# Edits to a minibinder against a DUF493 protein

A phenylalanine on a β-strand, with isoleucines nearby, marked the binding site on this target, a DUF493 domain-containing protein from Flavobacteriaceae.

Target sequence: MNQQQEDFFERLKEELDKSTESWPLDYLYKFIVPNDENKIQQIESAFAGSDAKFTTKQSGKGNFISVSIRVMMPDADSIIDKYKQVSSVEGIISL

Starting 64-residue minibinder: QVIREGFWDLRFEFKGKSPEERERILRKYLDEAIEEIAELLGLENSIPVVEEDEDGVRIEFYEQ

This is the structural model for those sequences.
């Protein structure tokens, strides 16, 4: 995991700590991947066994898919851990 | 002014590449992909700025 990702996670944790009054938090993840069903399944499997709600959308040209996950998360560290867990998906864009 | 930030992981594409090869790969991905990414984010009217890293690209979308 590189420095720019670590900086992103540090900023995210600071924002969550500053802005979140109570936990659990209804959090919205958004990822974009090349249009590959296996990559979508990898993302979804990271949230298996949870109350996650998934929405996917294909780009107009069809080369990319966005995966949006709305899920109750118990704390900031858990939120960041999911970003880290899916970071192994090849070509993923984390937002 | 930054309305969205993201990281595009290109570790496998950048591994073992010279700086010149990384730039070519980045240009290719930007040419093929950034419009579709902005579309998926609802940011077609924003200004994308990219910053290359050894493992990928930080993408920032700015308000016009």
């Amino acid at each position: 995991m590189n420095q720019q990702q670590e900086d992103f996670f540090e900023r995210l944790k600071e924002e969550l700590d500053k802005s979140t009054e109570s936990w659990p938090l209804d959090y919205l993840y958004k990822f974009i991947v090349p249009n590959d069903e296996n990559k979508i399944q990898q993302i979804e499997s990271a949230f298996a066994g949870s109350d996650a709600k998934f929405t996917t959308k294909q780009s107009g040209k069809g080369n990319f898919i966005s995966v949006s996950i709305r899920v109750m998360m118990p704390d900031a560290d858990s939120i960041i851990d999911k970003y880290k867990q899916v970071s192994s998906v090849e070509g993923i864009i984390s937002l | 002014q930054v309305i969205r930030e993201g990281f595009w992981d290109l570790r496998f594409e950048f591994k073992g590449k010279s700086p010149e090869e990384r730039e070519r790969i980045l240009r290719k991905y930007l040419d093929e992909a950034i419009e579709e990414i902005a579309e998926l984010l609802g940011l077609e009217n924003s200004i994308p700025v990219v910053e290359e890293d050894e493992d990928g690209v930080r993408i920032e979308f700015y308000e016009q």

That phenylalanine, Phe64, met the binder's Trp8, Ala33, Glu36 and Leu40. The binder's first strand paired with the target's last strand, its helix lay against the target's sheet and the loop around Ser59, and its second strand reached toward the target's N-terminus.

Each trial made one or two swaps in the best design so far, called the template. All structures, and all verdicts on whether binding rose, fell or held, were computed rather than measured.

## Trial 1: E39A and E51L

On the binder's helix, Glu39 rested against target Ser59 and hydrogen-bonded to the Gly60 backbone. Glu51, on the second strand, only grazed target Gln4. With alanine and leucine in their places, the design ranked far worse. The model could not place it reliably on the target. Losing the bond to Gly60 is a plausible cause, but the swaps were not tested separately.

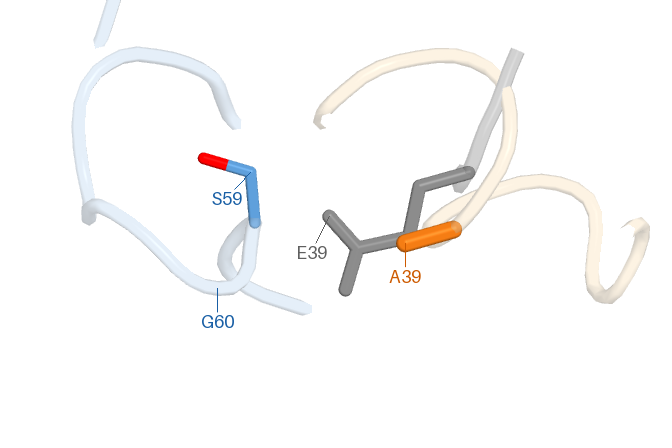
E39A beside target Ser59 and Gly60, with the old side chain in gray, the new one in orange and target residues in blue. Only one of the repeated predictions is pictured each time, with dashes for its possible hydrogen bonds; a bond that most other predictions lack is treated as absent in the text.

## Trial 2: D9S

Asp9, on the binder's first strand, paired through its backbone with target Ile92. Serine left predicted binding about the same. The pairing extended to target Gly91, and binder Arg11 and Phe12 gained backbone hydrogen bonds to target Glu90, but binder Trp8 lost touch with target Phe64. Gains and losses may have cancelled, and the swap was not kept.

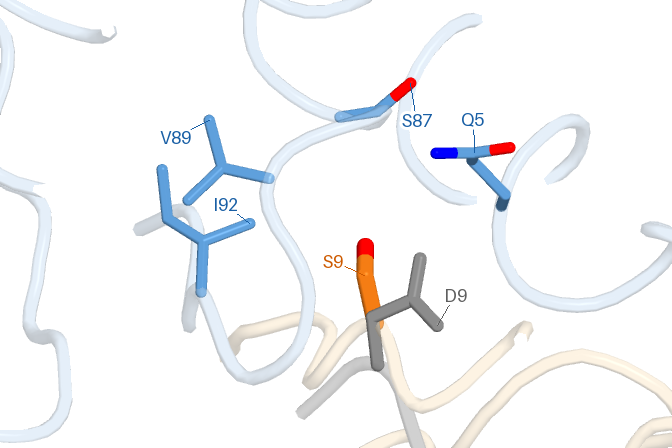
D9S with target Gln5, Ser87, Val89 and Ile92.

## Trial 3: D9N

The same aspartate, backbone-bonded to target Ile92, next became asparagine. This design ranked better and became the template. Asn9 paired with target Gly91 and Ile92, as serine had, and its side chain also hydrogen-bonded to the backbone of target Ser87 and Val89. Those bonds probably made the difference: an amide can donate to backbone carbonyls, whereas a carboxylate cannot and serine has less reach.

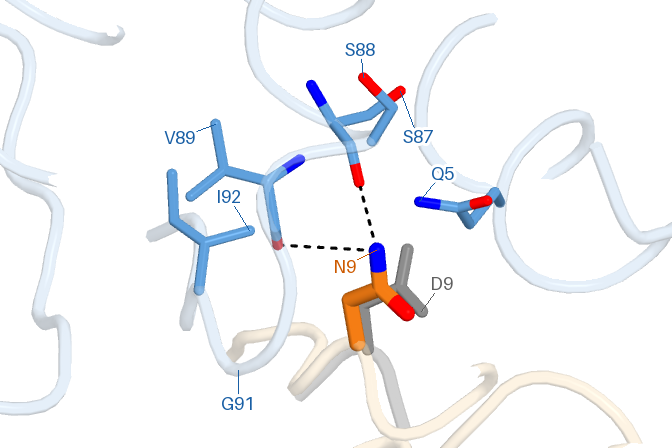
D9N with target Gln5, Ser87, Ser88, Val89, Gly91 and Ile92.

## Trial 4: G6A and F7Y

On the binder's first strand, Gly6 brushed target Ser94 and Leu95, while Phe7 lay against target Asn2 and Gln5 and paired with the Ser94 backbone. The double swap outperformed the template in silico and was carried forward.

Ala6 set its methyl group against target Leu95. Tyr7 kept the strand pairing and hydrogen-bonded to target Asn2, and binder Glu51 and Asp53 gained hydrogen bonds with target Gln4. Closer packing and a hydroxyl suited to the polar N-terminus could both have contributed.

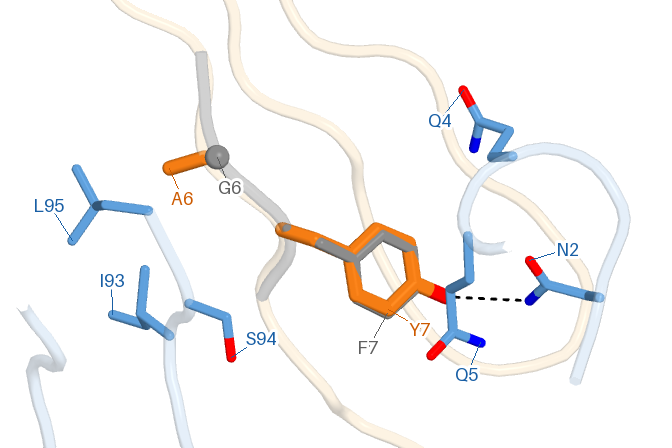
G6A and F7Y with target Asn2, Gln4, Gln5, Ile93, Ser94 and Leu95.

## Trial 5: Y7F and E35W

Binder Tyr7, hydrogen-bonded to target Asn2, reverted to phenylalanine, and helix residue Glu35, which skimmed target Lys61, became tryptophan. Predicted binding was weaker. Phe7 settled against target Gln4, Gln5 and Phe8 without the Asn2 bond, and the second strand's hydrogen bonds to Gln4 vanished. Trp35 found no lasting partner. This suggests the hydroxyl helped organize the polar contacts, though the tryptophan may have carried its own cost.

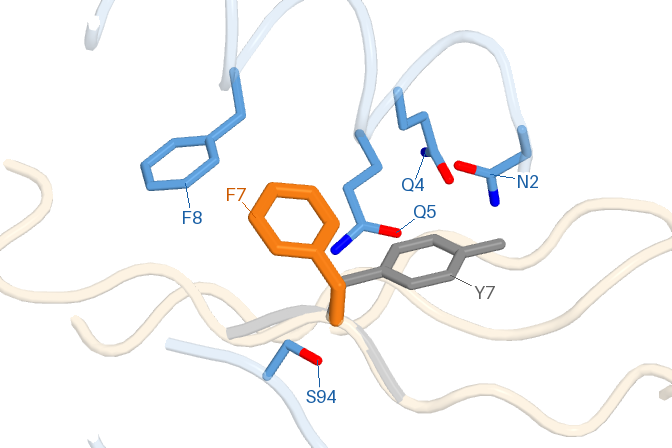
Y7F with target Asn2, Gln4, Gln5, Phe8 and Ser94.

## Trial 6: E13M and D55N

Both swaps fell in binder loops, where Glu13 had no consistent target contact and Asp55 hydrogen-bonded to target Asn2. The ranking hardly moved, so the template stayed. Met13 made a backbone hydrogen bond to target Glu90 and binder Glu32 formed a salt bridge with target Lys61, while Asn55 scarcely reached Asn2. One region's gain may have offset another's loss.

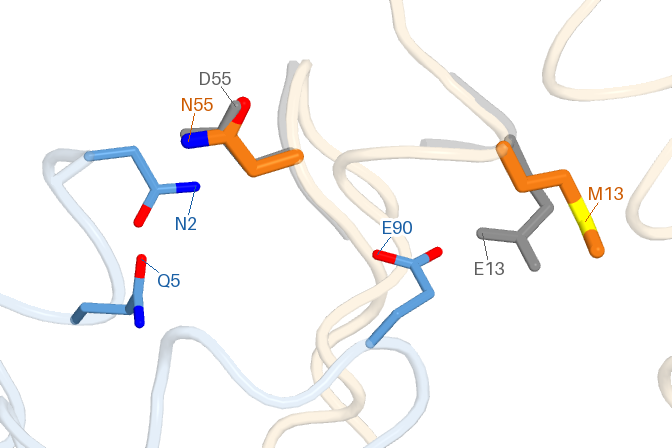
E13M and D55N with target Asn2, Gln5 and Glu90.

## Trial 7: W8L and E52R

Trp8, on the binder's first strand, nestled against target Phe64, Gly91 and Ile93 and hydrogen-bonded to the Gly91 backbone. Glu52, on the second strand, lightly touched target Gln4. By the model, the variant was far less likely to bind.

Leu8 still met Gly91 and Ile93 but lost Phe64 and the hydrogen bond. Arg52 remained peripheral, and hydrogen bonds to the target's N-terminus dropped away. Leucine lacks tryptophan's broad ring and NH donor, which makes it the likelier cause, although the charge reversal could have mattered too.

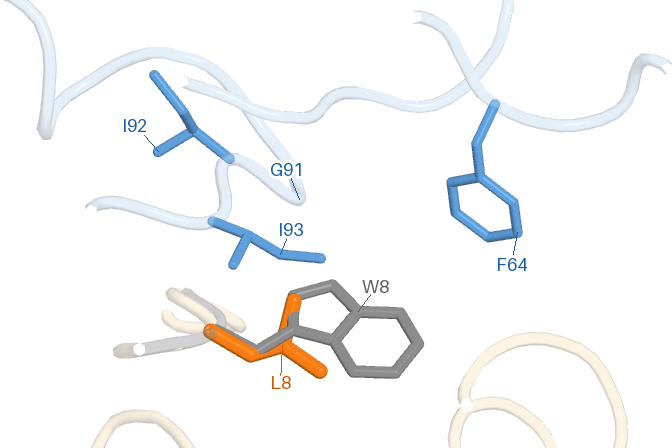
W8L with target Phe64, Gly91, Ile92 and Ile93.

## Trial 8: E36N and L40T

On the binder's helix, Glu36 hydrogen-bonded to target Ser59 and Asn63 and leaned on Lys61 and Phe64. Binder Leu40 covered target Ile32, Lys57, Ser59 and Phe64 through Ser66. The variant performed on a par with the template in silico and was not adopted.

Asn36 now touched target Ile32 and Ser59, Thr40 met target Lys30 and Leu95, and binder Glu32 picked up a hydrogen bond to Ser59. The helix apparently shifted, which may have compensated for the smaller side chains.

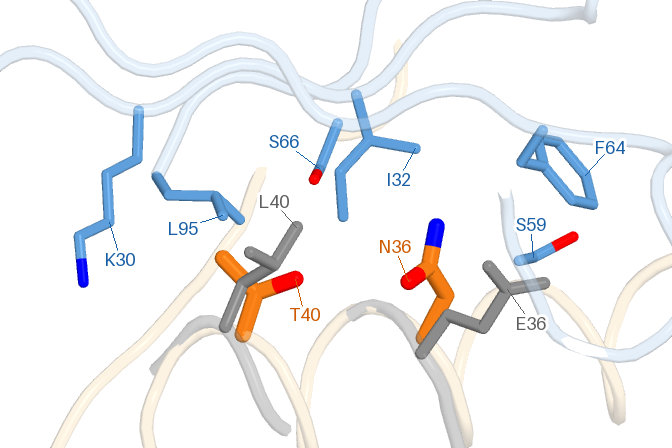
E36N and L40T, with the old binder laid onto the new pose, among target Lys30, Ile32, Ser59, Phe64, Ser66 and Leu95.

## Trial 9: R4Q

Arg4, early in the binder's first strand, lay against target Leu95. Swapping it for glutamine was expected to hurt binding. The glutamine still touched Leu95, but binder Ala6 no longer did, Tyr7 lost its bond to target Asn2, and Asn9 lost its pairing with target Gly91. The strand may have shifted, though the contacts of the swapped residue do not explain why.

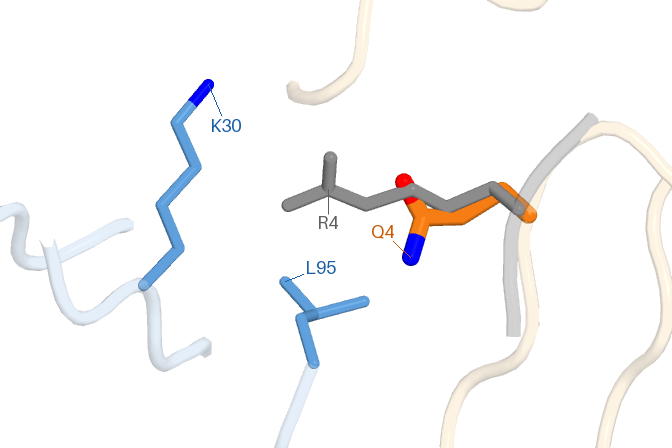
R4Q with target Lys30 and Leu95.

## Trial 10: W8I

Isoleucine replaced binder Trp8, the ring that spanned target Phe64, Gly91 and Ile93. Predicted binding was far weaker. Ile8 reached only Ile93, and the hydrogen bond to Gly91 was gone. This lone swap isolated the position: a branched, hydrophobic side chain seemingly could not stand in for the indole's size and hydrogen bonding.

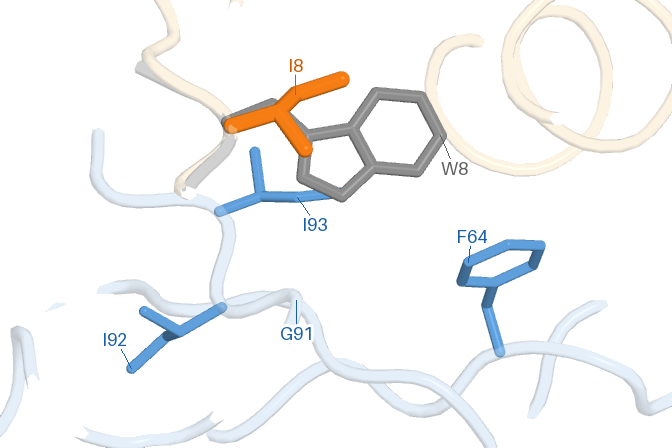
W8I with target Phe64, Gly91, Ile92 and Ile93.

## Trial 11: W8N and E52T

Binder Trp8 gave up its place against target Phe64, Gly91 and Ile93 to asparagine, and Glu52, at the fringe of target Gln4, became threonine. The pair ranked far worse, and no trustworthy arrangement of the complex emerged. Asparagine can donate a hydrogen bond but offers little nonpolar surface, so the missing ring is again the leading suspect.

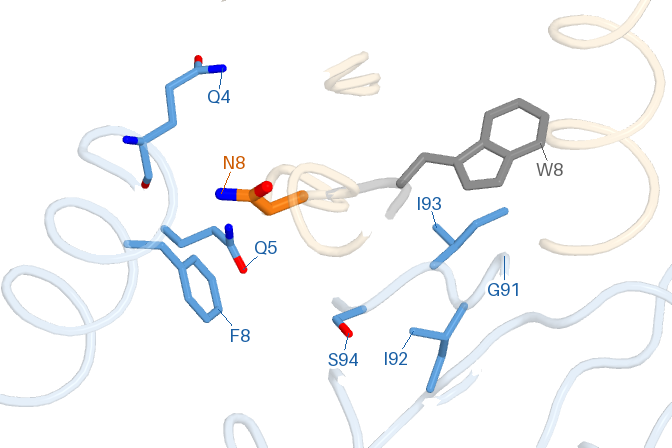
W8N, with the variant laid onto the earlier design's pose, near target Gln4, Gln5, Phe8 and Gly91 through Ser94.

## Trial 12: F12Y

Phe12, in the loop after the binder's first strand, rested on target Glu90. Tyrosine was expected neither to help nor to hurt, and was not retained. Its ring rested on Glu90 as well, and the added hydroxyl apparently found nothing useful to do.

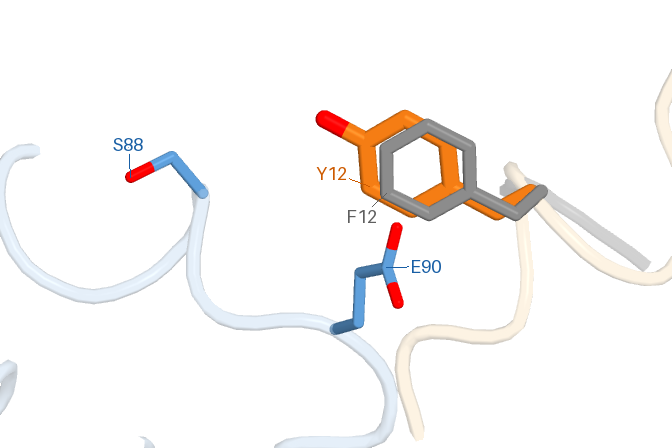
F12Y with target Ser88 and Glu90.

## Trial 13: E5A and E39D

Glu5, on the binder's first strand, formed a salt bridge with target Arg11, while helix residue Glu39 engaged target Ser59 and the Gly60 backbone. With both shortened, the design underperformed in silico. Ala5 could not make the salt bridge, Asp39 only just reached Gly60, and hydrogen bonds to target Gln4 were lost. Charge at position 5, length at position 39, or both may have been needed.

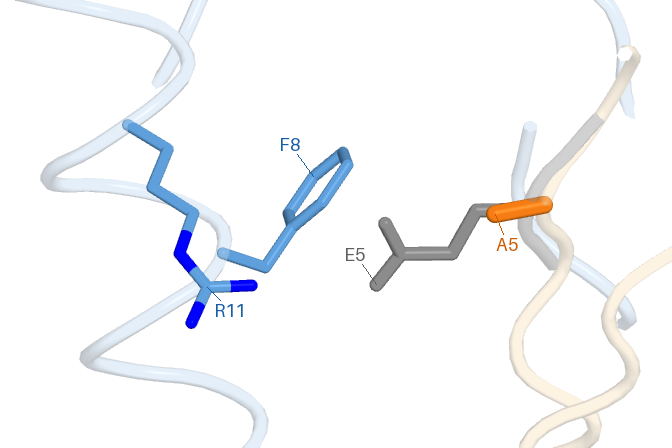
E5A with target Phe8 and Arg11.

## Trial 14: F12E and E13M

In the binder's loop, Phe12, which lay on target Glu90, became glutamate, and Glu13, without a stable partner, became methionine. The model judged this design more likely to bind, and it became the template.

Glu12 stayed against Glu90, and binder Arg11, Glu12 and Met13 all made backbone hydrogen bonds to it. The loop may have cupped the target's carboxylate better, despite the like charge at position 12. Similar bonds had appeared without benefit in trials 2 and 6, so perhaps the full set was needed. Neither swap can take sole credit.

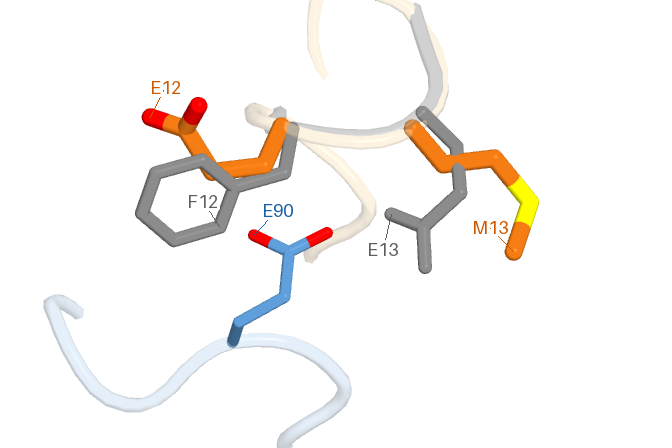
F12E and E13M with target Glu90.

## Trial 15: D53F and D55N

Asp53, on the binder's second strand, hydrogen-bonded to target Asn2 and Gln4, and loop residue Asp55 also bonded to Asn2. Replacing both weakened predicted binding. Phe53 lay against the same target residues without hydrogen bonds, Asn55 made no persistent contact, and binder Tyr7 lost its bond to Asn2. These target amides probably prefer polar partners to a nonpolar ring.

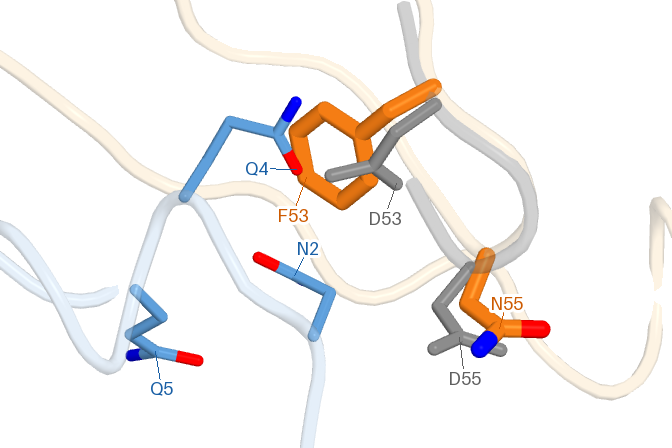
D53F and D55N with target Asn2, Gln4 and Gln5.

## Trial 16: R4Q and D55N

Binder Arg4, against target Leu95, and binder Asp55, bonded to target Asn2, both became neutral amides. The result ranked level with the template, which was kept. The glutamine preserved the Leu95 contact, and Asn55 merely brushed target Asn2 and Gln5. R4Q had ranked worse alone on the previous template, so its effect seems to depend on context in a way the contacts leave unexplained.

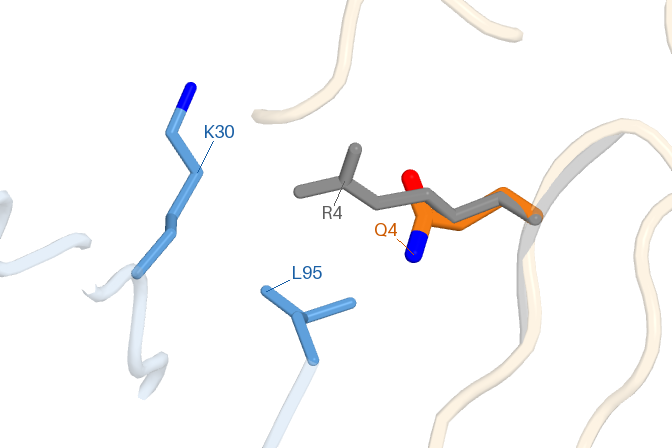
R4Q beside target Lys30 and Leu95.

## Trial 17: D53L and E54H

Leucine replaced binder Asp53, the hydrogen-bond partner of target Asn2 and Gln4, and histidine replaced loop residue Glu54, which grazed Asn2. In silico, the variant underperformed. Leu53 simply leaned on Gln4, His54 held no regular contact, and binder Tyr7 traded its Asn2 bond for one to the Gln4 backbone. As in trial 15, lost polar contacts are the likely reason, though position 53 again did not change alone.

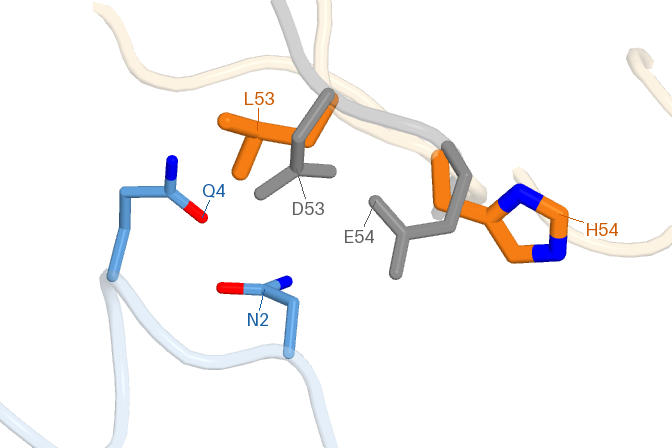
D53L and E54H with target Asn2 and Gln4.

## Trial 18: E36D and D53Q

Binder Glu36, hydrogen-bonded to target Ser59 and Asn63, was shortened to aspartate, while Asp53, bonded to target Asn2 and Gln4, was lengthened to glutamine. Together the swaps were expected to hurt greatly.

Asp36 kept Ser59 but lost Asn63, and Gln53 had no steady hold on the target. A new salt bridge from binder Glu35 to target Lys61 did not make up the loss. Since Glu36 had been replaced without penalty in trial 8, the cost may have come from position 53 or from loosening both regions at once.

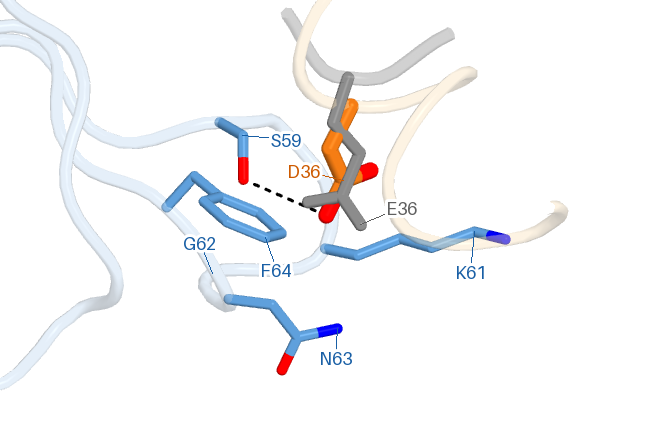
E36D with target Ser59, Lys61, Gly62, Asn63 and Phe64.

## The final design

The best design came from trial 14. It carried G6A, F7Y, D9N, F12E and E13M, ranked far better than the start, and had a confidently predicted interface.

Final sequence: QVIREAYWNLREMFKGKSPEERERILRKYLDEAIEEIAELLGLENSIPVVEEDEDGVRIEFYEQ

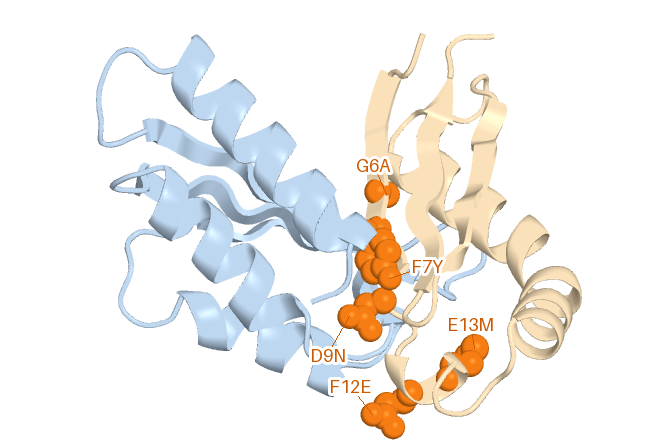
The final complex, with the target in pale blue, the binder in pale orange and side chains that differ from the start as orange spheres.

## What this target wants from a binder

The predictions favored a binder strand paired along target Gly91 to Ser94, with tryptophan at position 8 reaching target Phe64 and bonding to the Gly91 backbone. Every design without that tryptophan ranked far worse. Asparagine was preferred at binder position 9, where its amide reached the target backbone. Ala6 with Tyr7, and Glu12 with Met13, were favored as pairs, the first meeting target Leu95 and Asn2 and the second holding target Glu90 through backbone bonds.

On the binder's helix, nonpolar Ala33, Ile37, Leu40 and Leu41 covered the target's sheet, while Glu36 and Glu39 reached its Ser59 to Asn63 loop, although one alternative at positions 36 and 40 ranked about as well. Near target Asn2 and Gln4, the model preferred a short, polar aspartate at binder position 53.

The predictions argued against nonpolar or longer side chains at position 53, and against shortening binder Glu39 or removing Glu5's salt bridge to target Arg11, though these cautions all came from paired swaps. The firmest one was to avoid a smaller side chain in place of the binder's Trp8.